The target was a DUF1871 domain-containing protein from Bacillales, and the site was a mostly helical surface with an adjoining loop.

Target sequence: MRKELQTNLQFVDVLNEWDPFHLKNGDYDTEIADTIQAVHELNDPSKLAKRIQAIYEFSFEKIIPMNSCLKVAEELLMIKENESCSL

Starting nanobody (VHH), numbered sequentially rather than by an antibody scheme: QVQLVETGGGLVQAGGSLRLSCAASGNISSFNRMGWYRQAPGKQRELVAAITDDGFPNYADSVQGRFTISRDNAKNAVYLQMNSLTPEDTAVYFCNAREIINYDTGESIDYWGQGTQVTVSS

Folding the sequences together gives this model.
């Protein structure tokens, strides 16, 4: 399994456990895909958090509080930094 | 008070293009996003495209690849370039601006233009 695919599966695991609108049966698949693309494009936690907020706002017309977006952004970037470490 | 004025609507044949403009009378640099909604006869208003204050665009699936949203903060304006139009794009297009007033709760204020008619003939 390629390293990038393994890292993306970790991003998916984090984002699947995150239910910012408490939908229970909600489907965030499009937002998760867009967020994973943003994680690969951005390294600054504040910029990534703002991007995540915008992605979900577009789909749901609801605004996730920034501190929640920042927490998930920091978690995703920690996984990304572990990818850059050589074994 | 913020006022939004749309221009650029009209009649166009299928496959054609239109460019919508939305001019604001207030300071748009305080808006967290601006965007375009549309409402076809007998349908609910739907979000078509939005752009953040730092320039990140989003598009509805139905327009992805055909429409391009852009923003000029110096002119207090947002634009929607609409290419490869089909009759299903026929609607009143509304400019929207959103200001987040409480980041901890997500409370926001929306401002709306009066709308501009886009009609795409087959």
């Amino acid at each position: 399994m390629r390293k990038e695919l393994q890292t993306n599966l970790q991003f998916v695991d984090v984002l699947n456990e995150w239910d910012p609108f408490h939908l229970k049966n909600g489907d965030y698949d499009t937002e998760i895909a867009d967020t994973i693309q943003a994680v690969h494009e951005l390294n600054d936690p504040s910029k990534l958090a703002k991007r995540i907020q915008a992605i979900y706002e577009f789909s749901f017309e609801k605004i996730i509080p920034m501190n929640s977006c920042l927490k998930v952004a920091e978690e995703l970037l920690m996984i990304k930094e572990n990818e850059s470490c050589s074994l | 008070q913020v006022q939004l004025v749309e221009t650029g609507g009209g009649l166009v044949q299928a496959g054609g293009s239109l460019r919508l403009s939305c001019a604001a009378s207030g300071n748009i640099s305080s808006f967290n996003r601006m965007g375009w909604y549309r409402q076809a006869p007998g349908k609910q208003r739907e979000l078509v495209a939005a752009i953040t204050d730092d320039g990140f665009p989003n598009y509805a699936d139905s327009v992805q690849g055909r429409f391009t949203i852009s923003r000029d903060n110096a002119k207090n304006a947002v634009y929607l370039q609409m290419n490869s139009l089909t009759p299903e794009d026929t609607a009143v297009y509304f400019c929207n601006a959103r200001e987040i007033i409480n980041y901890d709760t997500g409370e926001s204020i929306d401002y709306w233009g009066q709308g501009t008619q886009v009609t795409v003939s087959s």

All structures and binding effects described here were computed, not measured.

In the starting model, the binder's CDR2 lay against target helix residues K50, R51, I55 and F58. Binder R33, Y37 and R98 met the target's acidic pair, E57 and E61, while CDR3 reached target I63 and M66. Each mutant was made from, and compared with, the best binder so far, called the incumbent.

The first mutant combined R33N, Y103T and S108G. In CDR1, R33 had formed a salt bridge with target E57; in CDR3, Y103 had packing and backbone contacts with target M66, and S108 grazed target I63. The mutant scored far below the starting design. No reliable binding pose emerged, possibly because the salt bridge was removed.

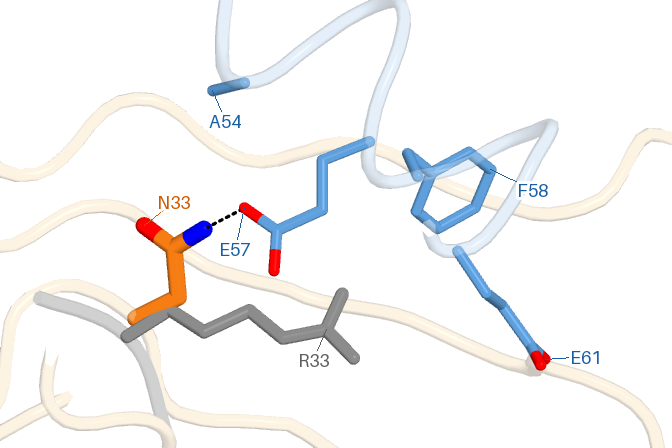
R33N, with the old side chain in gray, the new in orange, and target A54, E57, F58 and E61 in blue. These views use one predicted model apiece and draw its polar contacts as dashes; only those that persist from model to model count as bonds in the text.

G106P changed a CDR3 glycine that only brushed target I63. It was predicted to improve binding and became the incumbent. The proline packed against target I63 and P65. Its compact ring probably suited this hydrophobic loop, and may also have stiffened CDR3.

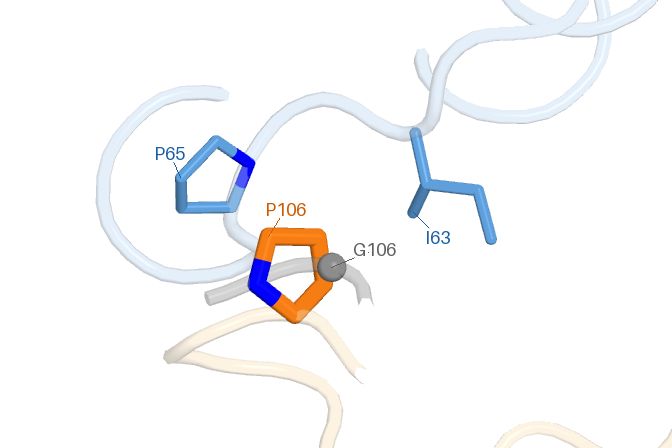
G106P beside target I63 and P65.

P106Y exchanged that proline, resting on target I63 and P65, for tyrosine. The mutant underperformed badly in silico and could not be placed with confidence. Tyrosine may have been too bulky for a position that accommodated glycine and proline.

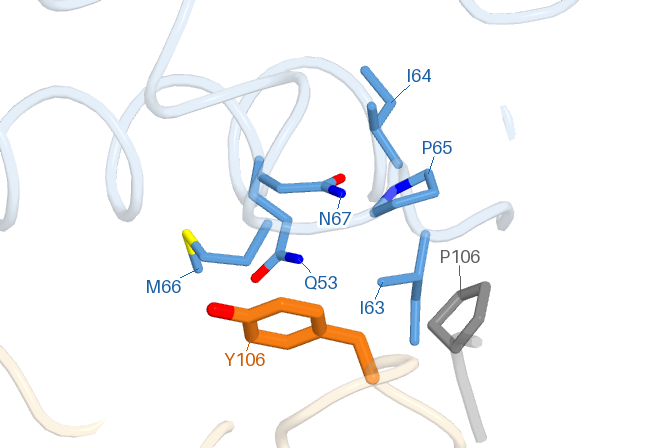
P106Y laid onto the earlier pose, near target I63, P65 and M66.

D53N, N58D and S108N came together. In CDR2, D53 had paired with target K50 and N58 had packed on target F58, while S108 skimmed target I63. The set was predicted to be strongly deleterious, and its pose was uncertain. Removing a salt bridge and putting a charge against an aromatic ring were both plausible costs.

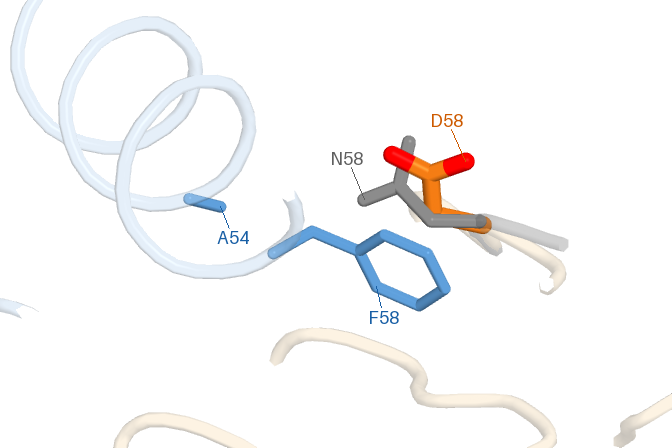
N58D beside target A54 and F58.

N58W, Y59W and Y103T altered two residues at target F58, the second hardly touching it, and one bonded to the backbone of target M66. This mutant scored below the incumbent. W58 kept its packing, other binder residues joined it on target F58, and T103 bonded to the backbones of target M66 and N67. These added contacts did not explain the decline.

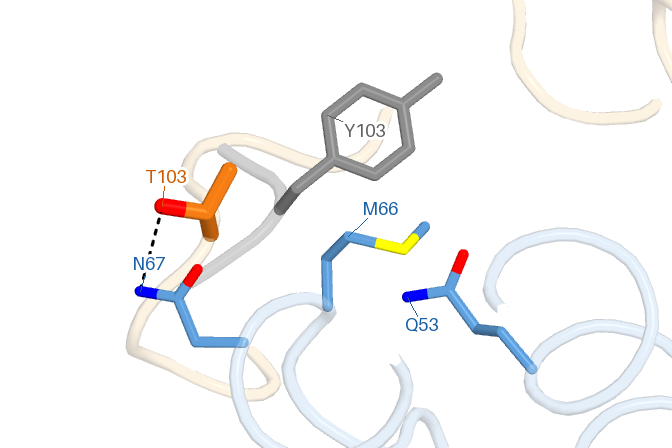
Y103T with target Q53, M66 and N67.

R98Y replaced the CDR3 arginine that formed salt bridges with target E57 and E61. It was predicted to impair binding severely. The tyrosine packed on target E57 and I63, but E61 also lost its contacts with binder Y37 and a salt bridge with binder R33. The arginine's charge apparently anchored a wider polar network.

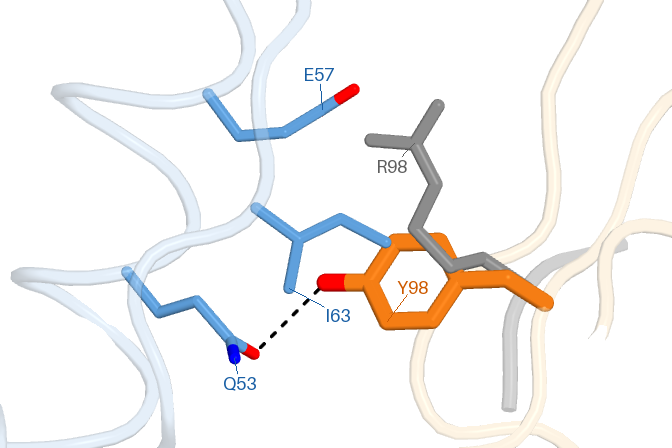
R98Y, with the old binder laid onto the new pose, near target Q53, E57 and I63.

F56P changed the CDR2 phenylalanine lying against target R51 and I55. The mutant scored far below the incumbent and yielded no dependable pose. Proline presumably gave up the aromatic packing and may have distorted the loop.

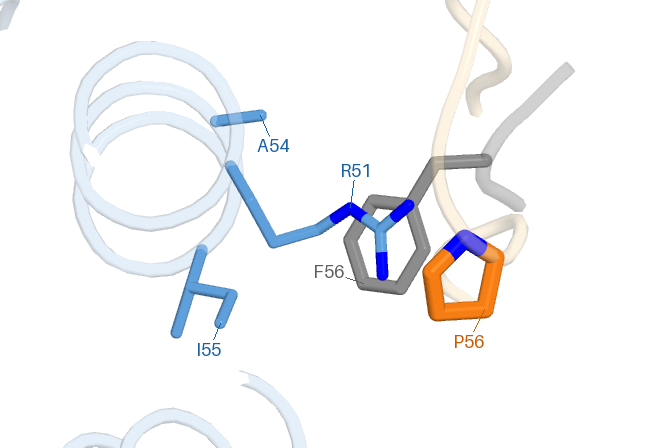
F56P laid onto the earlier pose, near target R51, A54 and I55.

F56H put histidine at the same contact with target R51 and I55. It was predicted to be deleterious. Histidine packed on and hydrogen-bonded to R51 but no longer packed on I55, suggesting that a smaller, polar ring could not replace the hydrophobic surface.

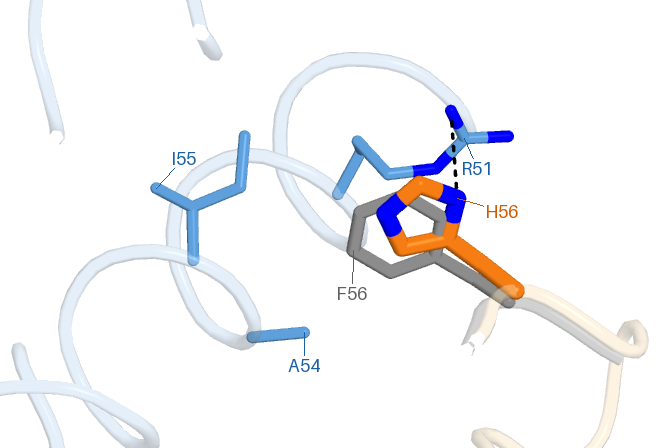
F56H with target R51, A54 and I55.

N58Q lengthened the amide side chain resting on target F58. It outperformed the incumbent in silico and was carried forward with G106P. Glutamine kept the packing and added a hydrogen bond to the backbone of target A54, probably brought within reach by its extra methylene.

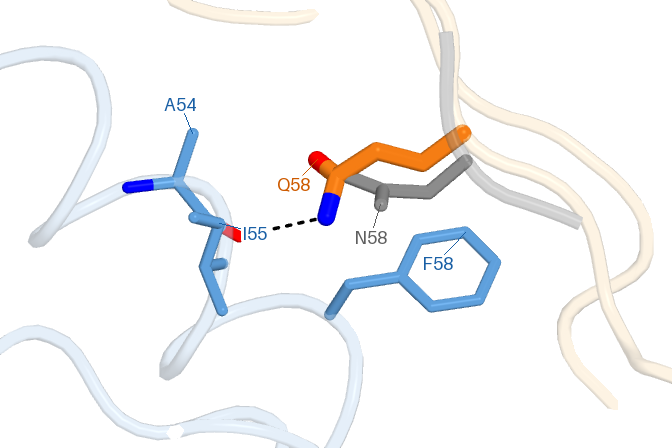
N58Q with target A54, I55 and F58.

F56L, Q58R and Y59F were then combined. F56 had covered target R51, A54 and I55, Q58 had engaged target A54 and F58, and Y59 grazed that same phenylalanine. The combination was predicted to impair binding greatly, and no trustworthy pose was found. Losing either the ring at 56 or the amide at 58 could have contributed.

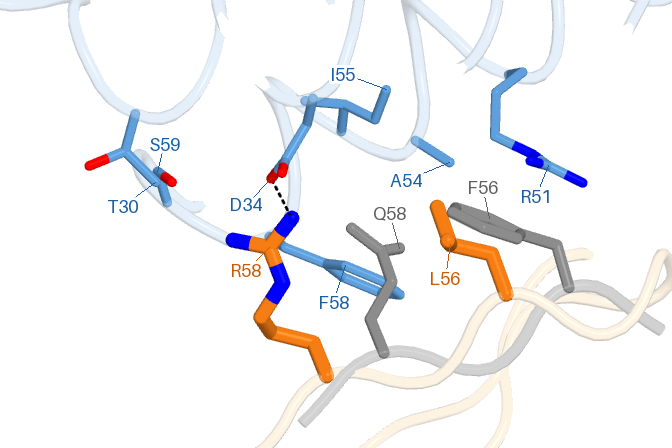
Q58R and F56L near target R51, A54, I55 and F58.

I101L, N102S and Y103D changed a stretch of CDR3 in which only Y103 made steady contact, packing on target M66. The mutant was predicted to be beneficial and became the incumbent. D103 kept that packing and made backbone-to-backbone hydrogen bonds with target M66 and N67, while binder D104 also bonded to N67. Binder F56 lost its packing on target I55, as did P106 on target P65. CDR3 may have settled into closer backbone pairing, but no single mutation could be credited.

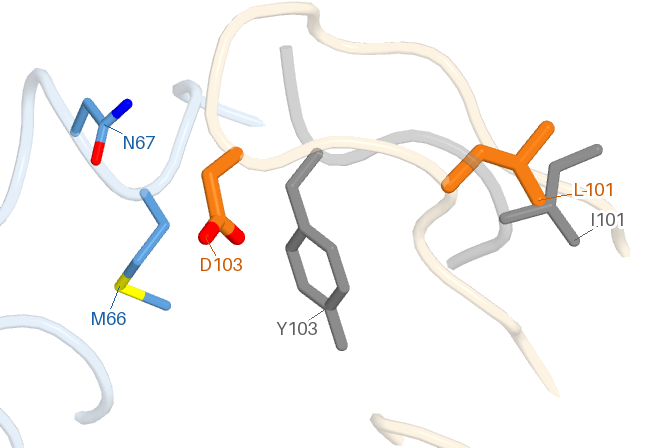
Y103D and I101L with target M66 and N67.

Y59E put a charge where tyrosine had only skimmed target F58. It was predicted to be neutral and was not kept. Glutamate stayed equally peripheral, which likely explained the tolerance, although binder F56 regained packing on target I55 and Q58 lost packing on target A54.

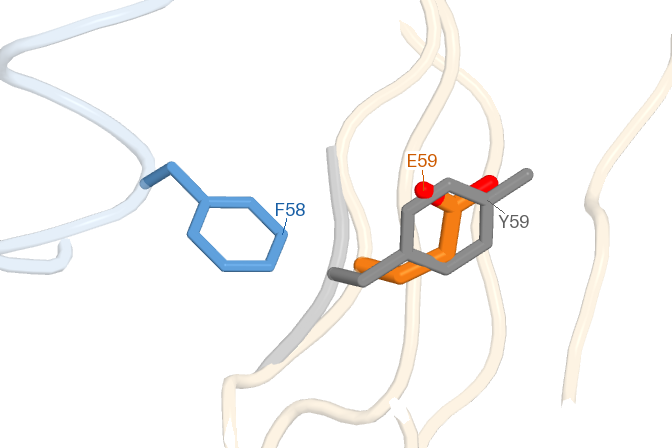
Y59E beside target F58.

Y59F removed the hydroxyl from the same tyrosine at the edge of target F58. It scored about level with the incumbent, which stayed. The contact remained marginal, so the hydroxyl seemed dispensable.

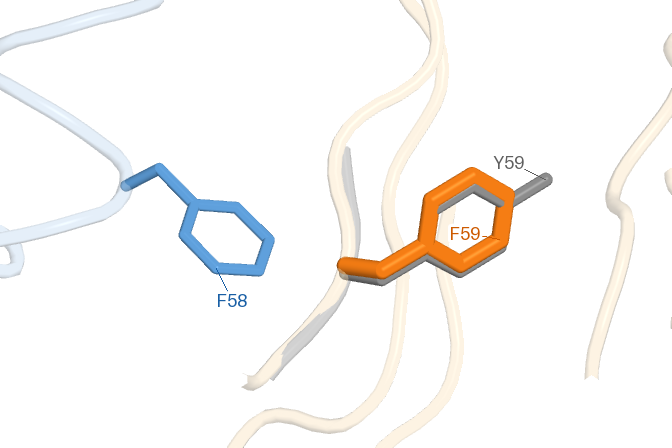
Y59F beside target F58.

Q58L, I100V and P106G changed the glutamine at target A54 and F58 and two CDR3 residues packed on target I63. The mutant scored far below the incumbent. L58 packed on target A54, I55 and F58 without the hydrogen bond, V100 stayed on I63, and G106 made only glancing contact. Binder R98 gained packing, but both it and R33 lost their salt bridges to target E61. The new packing apparently could not offset the polar losses.

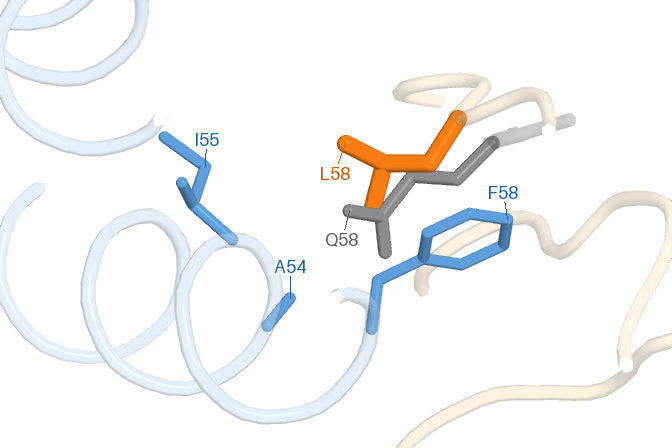
Q58L with target A54, I55 and F58.

F56M placed a flexible chain where the ring had rested on target R51 and A54. It underperformed in silico. Methionine packed only on R51, suggesting that shape mattered here as well as hydrophobicity.

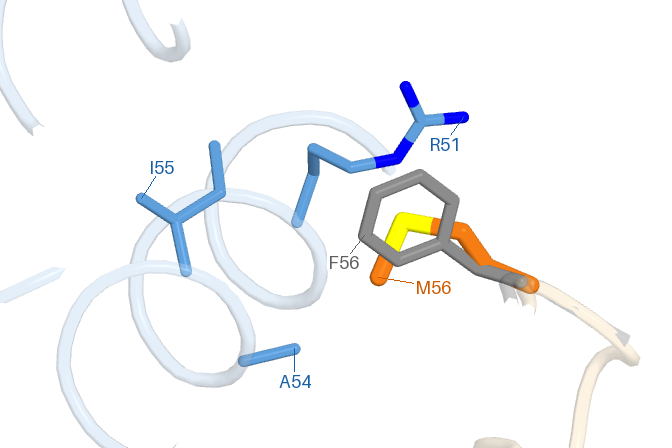
F56M with target R51, A54 and I55.

E99R, S102N and P106G altered two CDR3 residues without steady contacts and the proline on target I63. Together they were predicted to be neutral and were not retained. G106 merely brushed target I63 and P65, binder D103 lost some contacts with target M66 and N67, and binder D54 gained packing on target K50. Either proline mattered less in this background or the other mutations compensated.

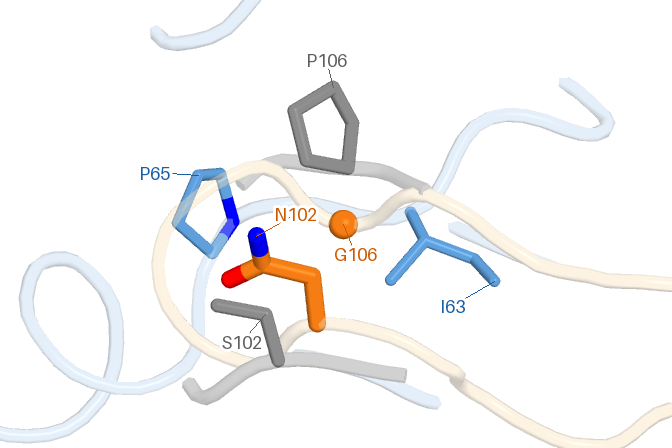
P106G and S102N with target I63 and P65.

Y59I, D104S and T105A came next. D104 had hydrogen-bonded to target N67, while Y59 and T105 lightly touched target F58 and P65, respectively. The mutant scored much like the incumbent and did not replace it. S104 lacked the hydrogen bond, but the backbone of binder D103 gained one to N67, perhaps making up for it.

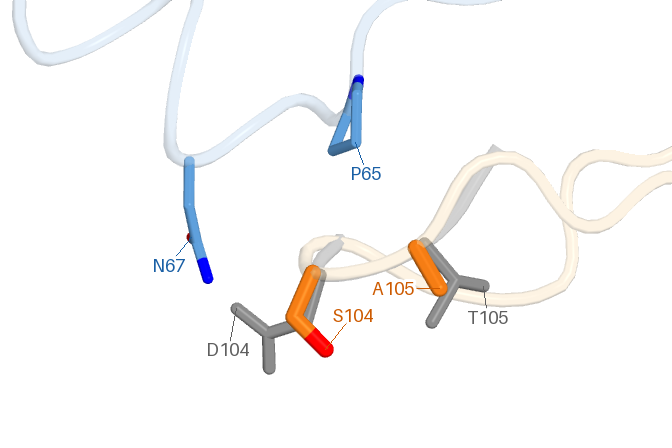
D104S and T105A with target P65 and N67.

F56D substituted an acid for the ring on target R51 and A54. It was predicted to impair binding. D56 formed a salt bridge with R51, and binder D54 formed one with target K50. Charge pairs carry a desolvation cost, and these probably did not repay the lost packing.

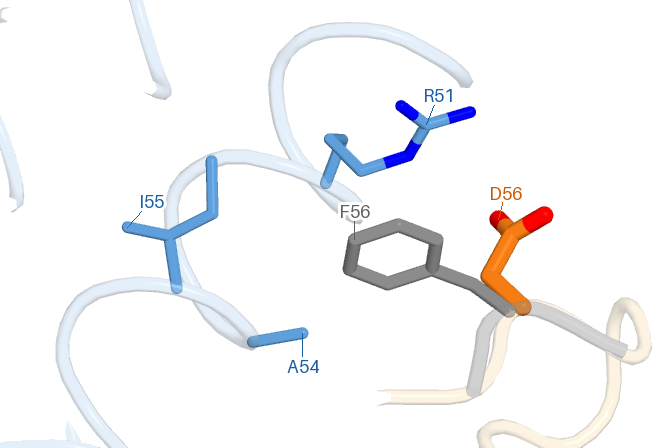
F56D with target R51, A54 and I55.

F56Y added a hydroxyl to the same ring against target R51 and A54. It was predicted to be neutral, and phenylalanine stayed. Tyrosine preserved both contacts, consistent with a preference for a six-membered aromatic ring.

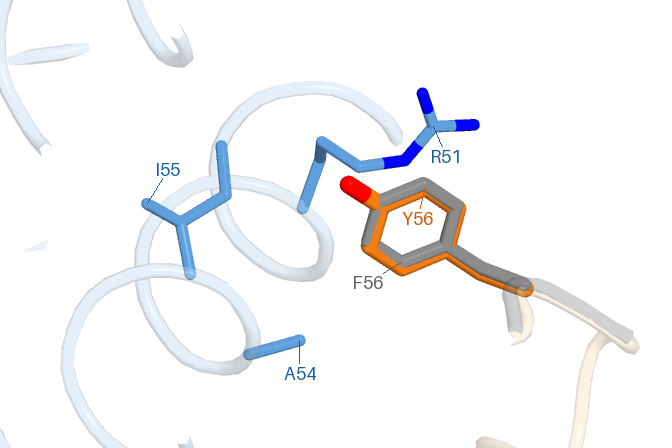
F56Y with target R51, A54 and I55.

The best design overall carried N58Q, I101L, N102S, Y103D and G106P. It scored far above the starting nanobody, and its interface was predicted with confidence.

Final sequence: QVQLVETGGGLVQAGGSLRLSCAASGNISSFNRMGWYRQAPGKQRELVAAITDDGFPQYADSVQGRFTISRDNAKNAVYLQMNSLTPEDTAVYFCNAREILSDDTPESIDYWGQGTQVTVSS

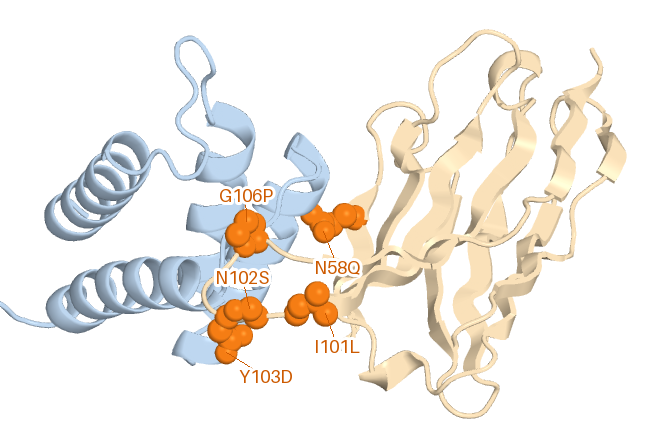
The final complex, with the target in pale blue, the binder in pale orange and side chains that differ from the start as orange spheres.

Against this target, the predictions favored arginines at binder positions 33 and 98, supported by Y37, facing target E57 and E61. Along the helix, they favored phenylalanine or tyrosine at binder position 56 over target R51 and A54, and glutamine at 58 to pack on target F58 while bonding to the A54 backbone. Binder D53 paired with target K50, binder L47 and A50 covered target F58, and binder I100 met target I63, though none was tested alone.

Near the target loop, the predictions favored a compact proline at binder position 106 and a CDR3 backbone that paired with target M66 and N67 through position 103, while position 59 tolerated varied side chains. They argued against tyrosine's bulk at 106, against giving up the six-membered ring at 56, and against trading the salt bridges at target E61 for extra hydrophobic packing.